The target is an Hpt domain-containing protein from Chitinibacteraceae.

Target sequence: MGVEQDALRPALLDAELASVERALTEVRMQIGMDLRAELLGAFLPLLQETMQRLPVALAAGEAEQAVRYAHKLKGAALQLGAGQLADGCRQIEAAARGGLLDTAAAALPRVLQLGHGLLSRLKSQ

Starting nanobody, numbered sequentially along the chain: QVQLVETGGGLVQPGGSLRLSCTASGFTSGILYMTWYRQAPGKQRELVAVITNDGSKSNYTDSVRGRFTISRDNTKNMVYLQMNSLKPEDTAVYYCNVAGNGSWGQGTQVTVSS

Predicted complex (target, then binder):
């Protein structure tokens, strides 16, 4: 599964990154101030913490904690135009609220792939 | 989506003050920054002020700089706009919002008139 999807992941990640960069540009244009460092400085630690702790919460059956992590990252991702990441978080959040932890865990690999890719690409800039 | 409720507007004389409040609900714990906009009759909505989530950076449109102060209380998911030295040109409906949110609240009317 992961190996067969590697060829699609660079294109998905590139599109997600482009959307984030467009959102950062729109903020700069609308506000008249470059907030890139401030916004990424808040987003990247949240993303890293969520990728470390959300899998643990799901594996431990901690549905309420999984909801809190997924909800928080979803909100931040939407603000930065990371729509695919936000959609993955929405799926995890909804499934965990319903007690469907296996369904939530099934959505996790995409969130982790997008999240790690965004971390790598946005830190190097 | 974030649901937004603006309060605190009213009628004041030139030189007066008002404090607007914005309460955000829904998926609020991931908000990175919030903004105040205003819309005067017959005009497009324009930026007034912005604040980052941790409050470390804020900015204002030139026409309000030095008169308005944006602040944030993250413990209550609240953002404030303190408006001092109000002028008739500040008359507008004021809205708060976050980037990427697809809907606006009803806003709060500020009217500055002698």

All structures and outcomes here are computed predictions rather than measurements, and real binding may differ.

## Step 1: G26V

G26V, in the binder's CDR1, is predicted to be harmless but brings no gain. Neither glycine nor valine keeps a contact with the target, so the added hydrophobic group appears to go unused. The starting design remains the running best.

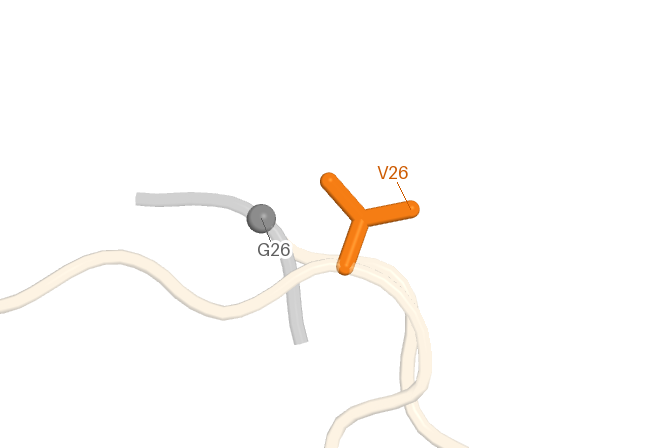
G26V, with the old residue in gray and the new in orange; target residues, blue in other close-ups, are too distant to be drawn. These views use one predicted model apiece and draw its polar contacts as dashes; the description keeps to bonds found in a majority of the models.

## Step 2: G26M and F27S

With G26M and F27S, the design comes out level in the prediction and is not kept. M26 only grazes target R97, while S27 gives up the phenylalanine's packing against target H71. Binder N59 gains packing against target I31. The aromatic ring at position 27 seems dispensable.

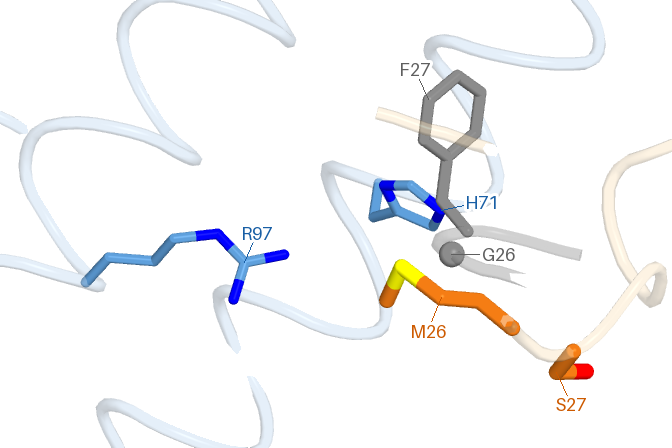
G26M and F27S, shown with target H71 and R97.

## Step 3: L32N and T52N

L32N in CDR1 and T52N in CDR2 together underperform badly in silico and are discarded. In the running best, L32 nestles among target A42, F43, A76, Q79 and L80, and T52 lies against target L35 and E38. The variant cannot be placed reliably on the target. A polar amide in leucine's largely hydrophobic pocket is a plausible cause, though the two substitutions are not tested separately.

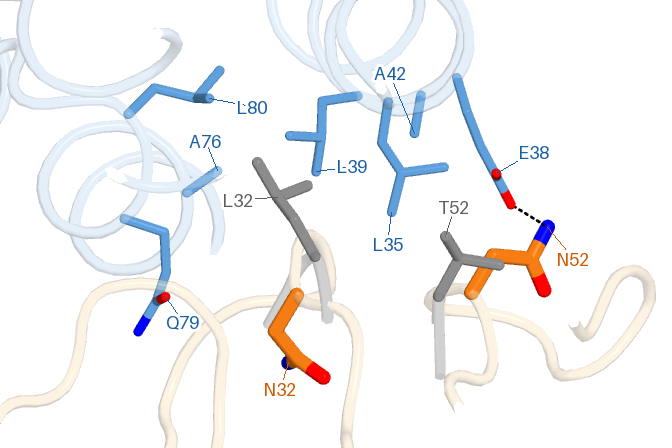
L32N and T52N, with target L35, E38, L39, A42, A76, Q79 and L80.

## Step 4: F27A and S56R

Pairing F27A with S56R is expected to leave affinity about the same, so neither is retained. Alanine still reaches target H71, and binder Y33 gains packing against target Q79. In CDR2, S56 only brushes target E38, and the arginine finds no lasting partner despite its complementary charge.

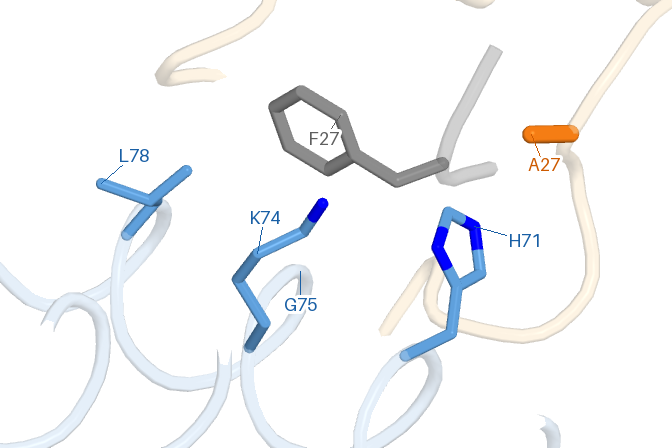
F27A, with target H71, K74, G75 and L78.

## Step 5: F27T

F27T makes no appreciable difference in the prediction. Threonine preserves the packing against target H71 and adds a hydrogen bond to it. Such a bond may simply replace one with water, which would explain the lack of benefit. The running best is unchanged.

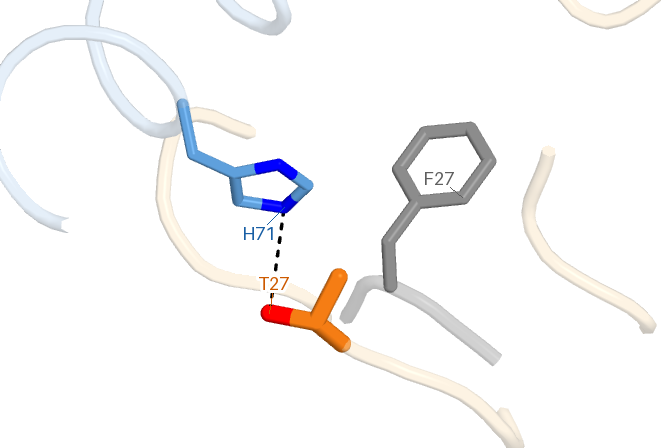
F27T beside target H71.

## Step 6: I31W and L32P

The CDR1 substitutions I31W and L32P make the design less likely to bind, by the model, and are dropped. W31, like the isoleucine before it, hardly meets target Q79. P32 rests on target E38 and L39, abandoning leucine's pocket and its backbone hydrogen bond to Q79. The binder shifts, and its G30 loses a backbone hydrogen bond with target A76. Proline, which restricts the backbone and has no amide hydrogen, is the likelier culprit, but tryptophan may contribute.

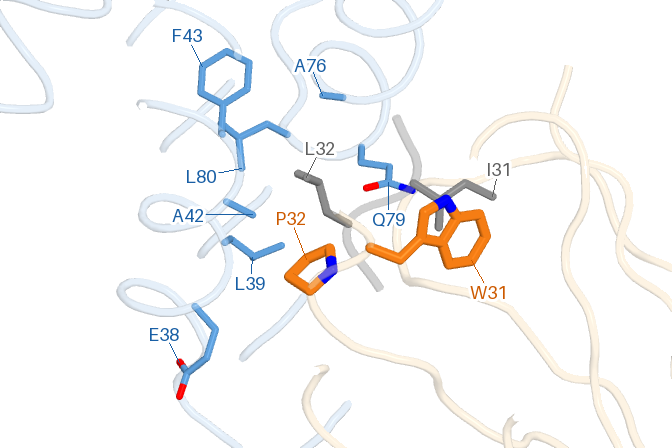
I31W and L32P, with target E38, L39, A42, F43, A76, Q79 and L80.

## Step 7: Y33I

Y33I, in CDR1, performs on a par with the running best in silico and is not adopted. Isoleucine maintains the contact with target L39, although the backbone hydrogen bond to target Q79 disappears. With leucine at position 32, an aliphatic side chain here seems sufficient.

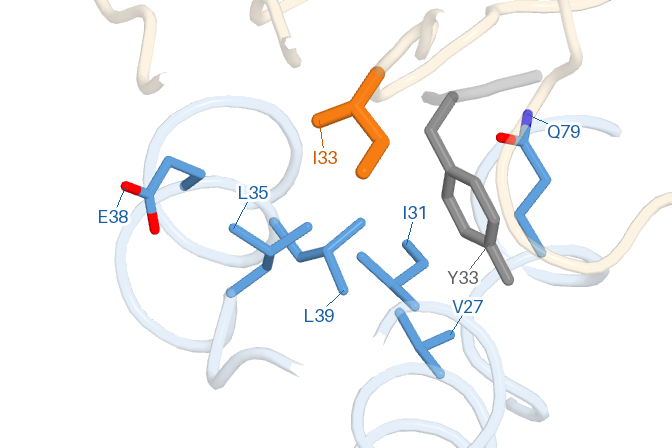
Y33I, with target V27, I31, L35, E38, L39 and Q79.

## Step 8: T28S and L32F

T28S with L32F comes out ahead in the prediction and becomes the running best. F32 retains all of leucine's partners and also reaches target L39, suggesting that the larger, flat side chain fills the hydrophobic pocket more fully. Where T28 only skims target H71, S28 makes a backbone hydrogen bond to target K74.

The rest of CDR1 adjusts. Binder S29 now leans on target K74, binder Y33 packs against target Q79, and binder G30 trades its backbone hydrogen bond with target A76 for one to H71. The gain belongs to the pair, since neither substitution is tried alone.

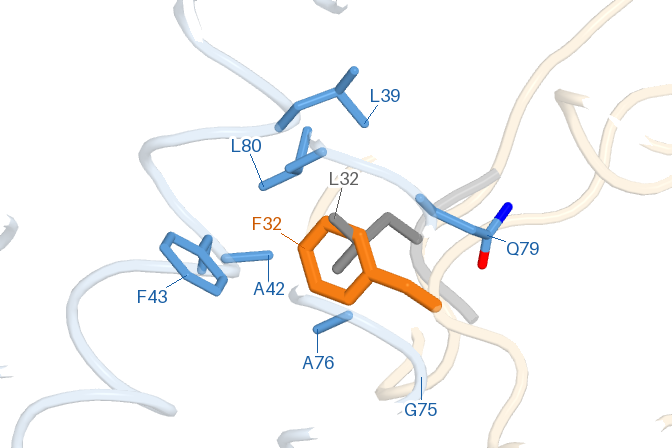
L32F, with target L39, A42, F43, G75, A76, Q79 and L80.

## Step 9: Y33W

Y33W is predicted to be harmful and is rejected. Tryptophan keeps target L39 and reaches V27, but loses tyrosine's packing and backbone hydrogen bond with Q79. The contacts from binder S28, S29 and G30 to target K74 and H71 vanish too, as though the bulkier ring displaces the loop.

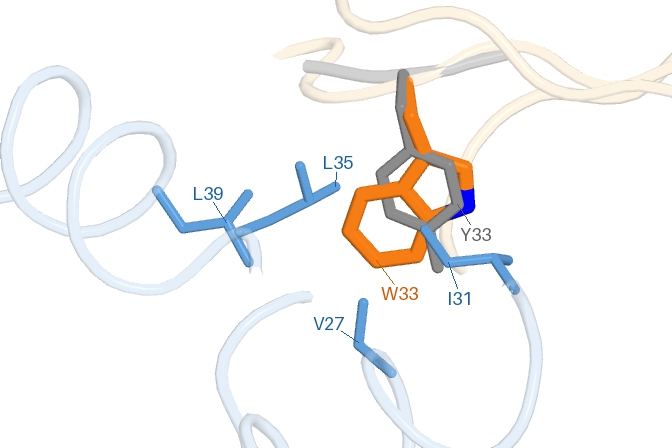
Y33W, with target V27, I31, L35 and L39.

## Step 10: Y33H

Y33H comes out behind the running best in the prediction, so tyrosine stays. The binder adopts a different pose, with histidine against target L35 instead of L39 and Q79. The smaller, more polar ring may be a poorer match for tyrosine's site.

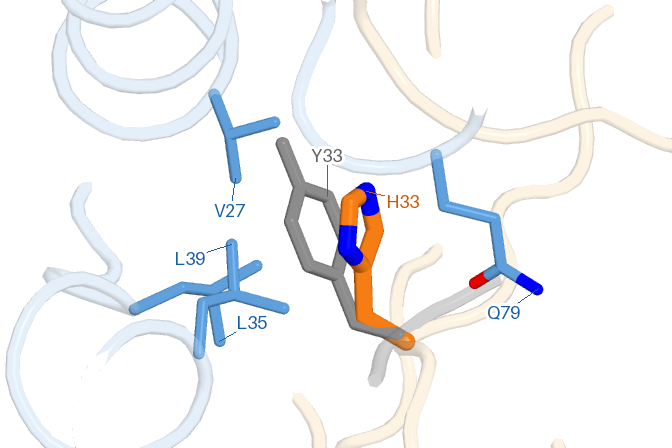
Y33H, with target V27, L35, L39 and Q79.

## Step 11: Y33T

Y33T is expected to reduce affinity sharply and is set aside. No dependable arrangement of the complex emerges, so there are no new contacts to inspect. Threonine may be too short and polar to span target L39 and Q79 as tyrosine does.

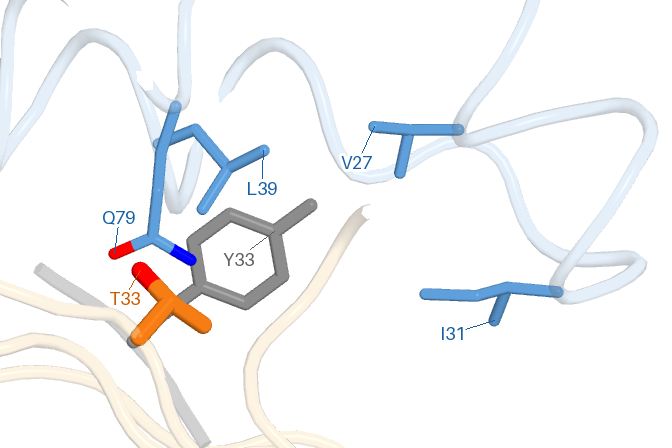
Y33T, with target V27, I31, L39 and Q79.

## Step 12: Y33F and K57W

By the model, a design carrying Y33F and K57W is far less likely to bind, and it is not kept. Y33F removes the hydroxyl from the ring beside target L39 and Q79. K57W puts a bulky, neutral group in CDR2 where lysine lies along target G41 and the acidic E38. The variant's position on the target is uncertain, and the loss cannot be assigned to either change.

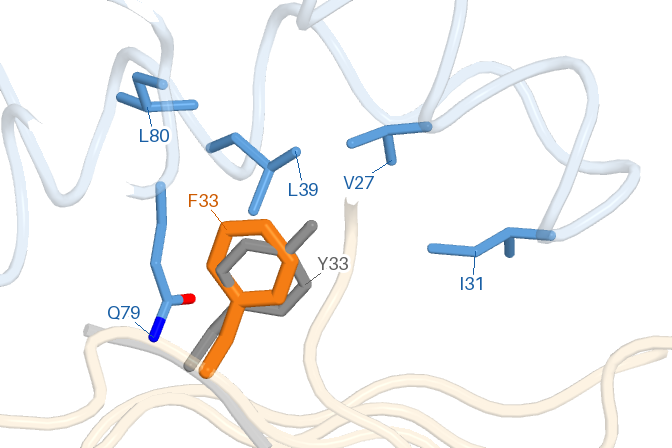
Y33F, with target V27, I31, L39, Q79 and L80.

## Step 13: Y33M and S56Y

Y33M combined with S56Y falls far behind in the prediction, leaving the running best in place. Methionine touches target L35 and L39 but lets go of Q79, while Y56 loses serine's faint contact with target A42. As with Y33W, binder residues 28 to 30 lose their hold on target K74 and H71. This hints that Y33 supports the loop, although S56Y may share the blame.

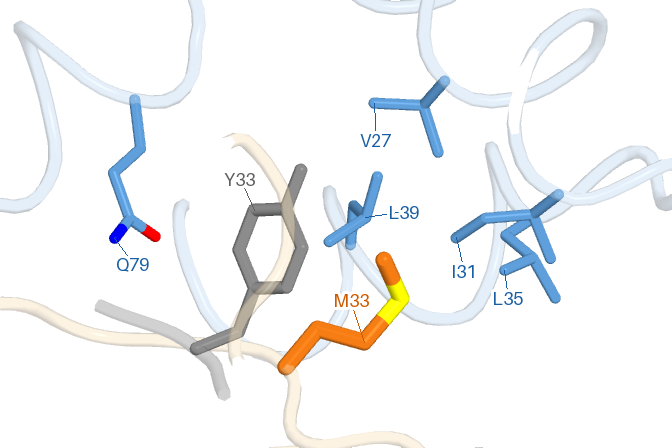
Y33M, with target V27, I31, L35, L39 and Q79.

## Step 14: F32W and S58T

The variant with F32W and S58T underperforms in silico and is discarded. W32 still meets target L39, A42 and Q79, but loses F43, A76, L80 and the backbone hydrogen bond to Q79. Position 58 merely exchanges a glancing contact with target E38 for one with M33.

The binder shifts, gaining contacts with target V27, I31 and L35 while losing those from CDR1 to K74 and H71. Tryptophan is probably too large for the pocket, though its effect is not isolated.

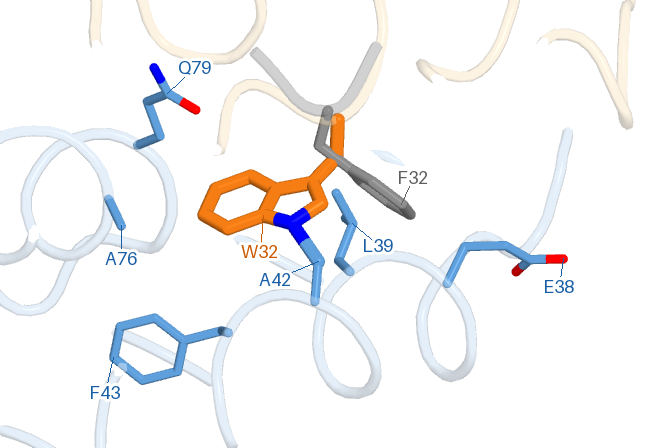
F32W, with target E38, L39, A42, F43, A76 and Q79.

## Step 15: T52I and N53D

T52I and N53D, both in CDR2, are together expected to enhance affinity, and both enter the running best. Whereas T52 rests on target A42, isoleucine lies against E38 and the hydrophobic L39. N53 has no stable partner, but the negatively charged D53 forms a salt bridge with target K72. Nonpolar packing and charge pairing are both plausible sources of the gain.

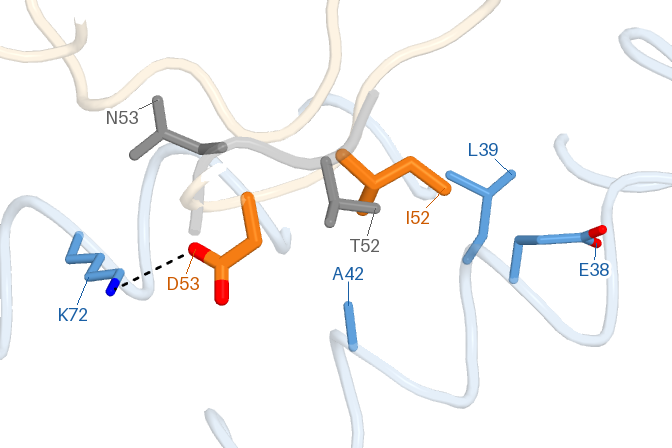
T52I and N53D, with target E38, L39, A42 and K72.

## Step 16: N59V

N59V, in CDR2, outperforms the running best in silico and is carried forward. Asparagine touches target M33 and L35 and hydrogen-bonds to E38. Valine gives up that bond and packs against all three. A nonpolar side chain apparently suits the methionine and leucine well enough to outweigh the lost hydrogen bond.

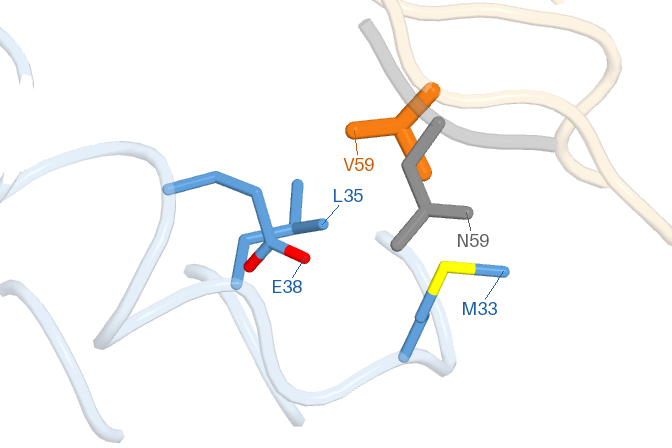
N59V, with target M33, L35 and E38.

## The resulting design

The best design overall carries T28S, L32F, T52I, N53D and N59V. It comes out far ahead of the start in the prediction, with a confidently modelled interface.

Final sequence: QVQLVETGGGLVQPGGSLRLSCTASGFSSGIFYMTWYRQAPGKQRELVAVIIDDGSKSVYTDSVRGRFTISRDNTKNMVYLQMNSLKPEDTAVYYCNVAGNGSWGQGTQVTVSS

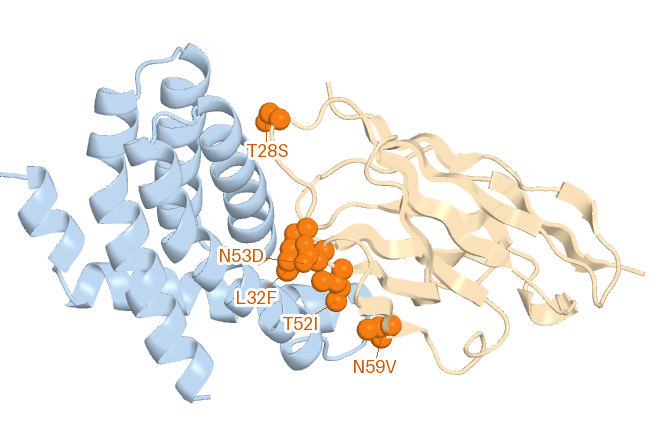
The final complex, with the target in pale blue, the binder in pale orange and the side chains that differ from the start as orange spheres.

Against this target, the predictions favor two aromatic residues in CDR1. Binder F32 occupies the pocket lined in the final complex by target A42, F43, L46, A76 and L80, and binder Y33 lies against target L39 and Q79. Both make backbone hydrogen bonds to Q79, while the small binder residues S28, S29 and G30 hold the loop against target K74 and H71.

In CDR2, the predictions favor branched hydrophobic side chains at positions 52 and 59, facing target M33, L35, E38 and L39, along with an acidic residue at 53 opposite target K72. Binder Y37, L47 and V50 extend the hydrophobic contact over target I31, M33 and L35. Binder positions 26 and 27 accept varied side chains without benefit.

The predictions argue against disturbing the aromatic pair. Designs with asparagine, proline or tryptophan at position 32 all fall behind, each alongside a second substitution. Isoleucine is tolerated at 33 beside L32, but once F32 is present, every tested design that replaces Y33 is predicted to bind less well.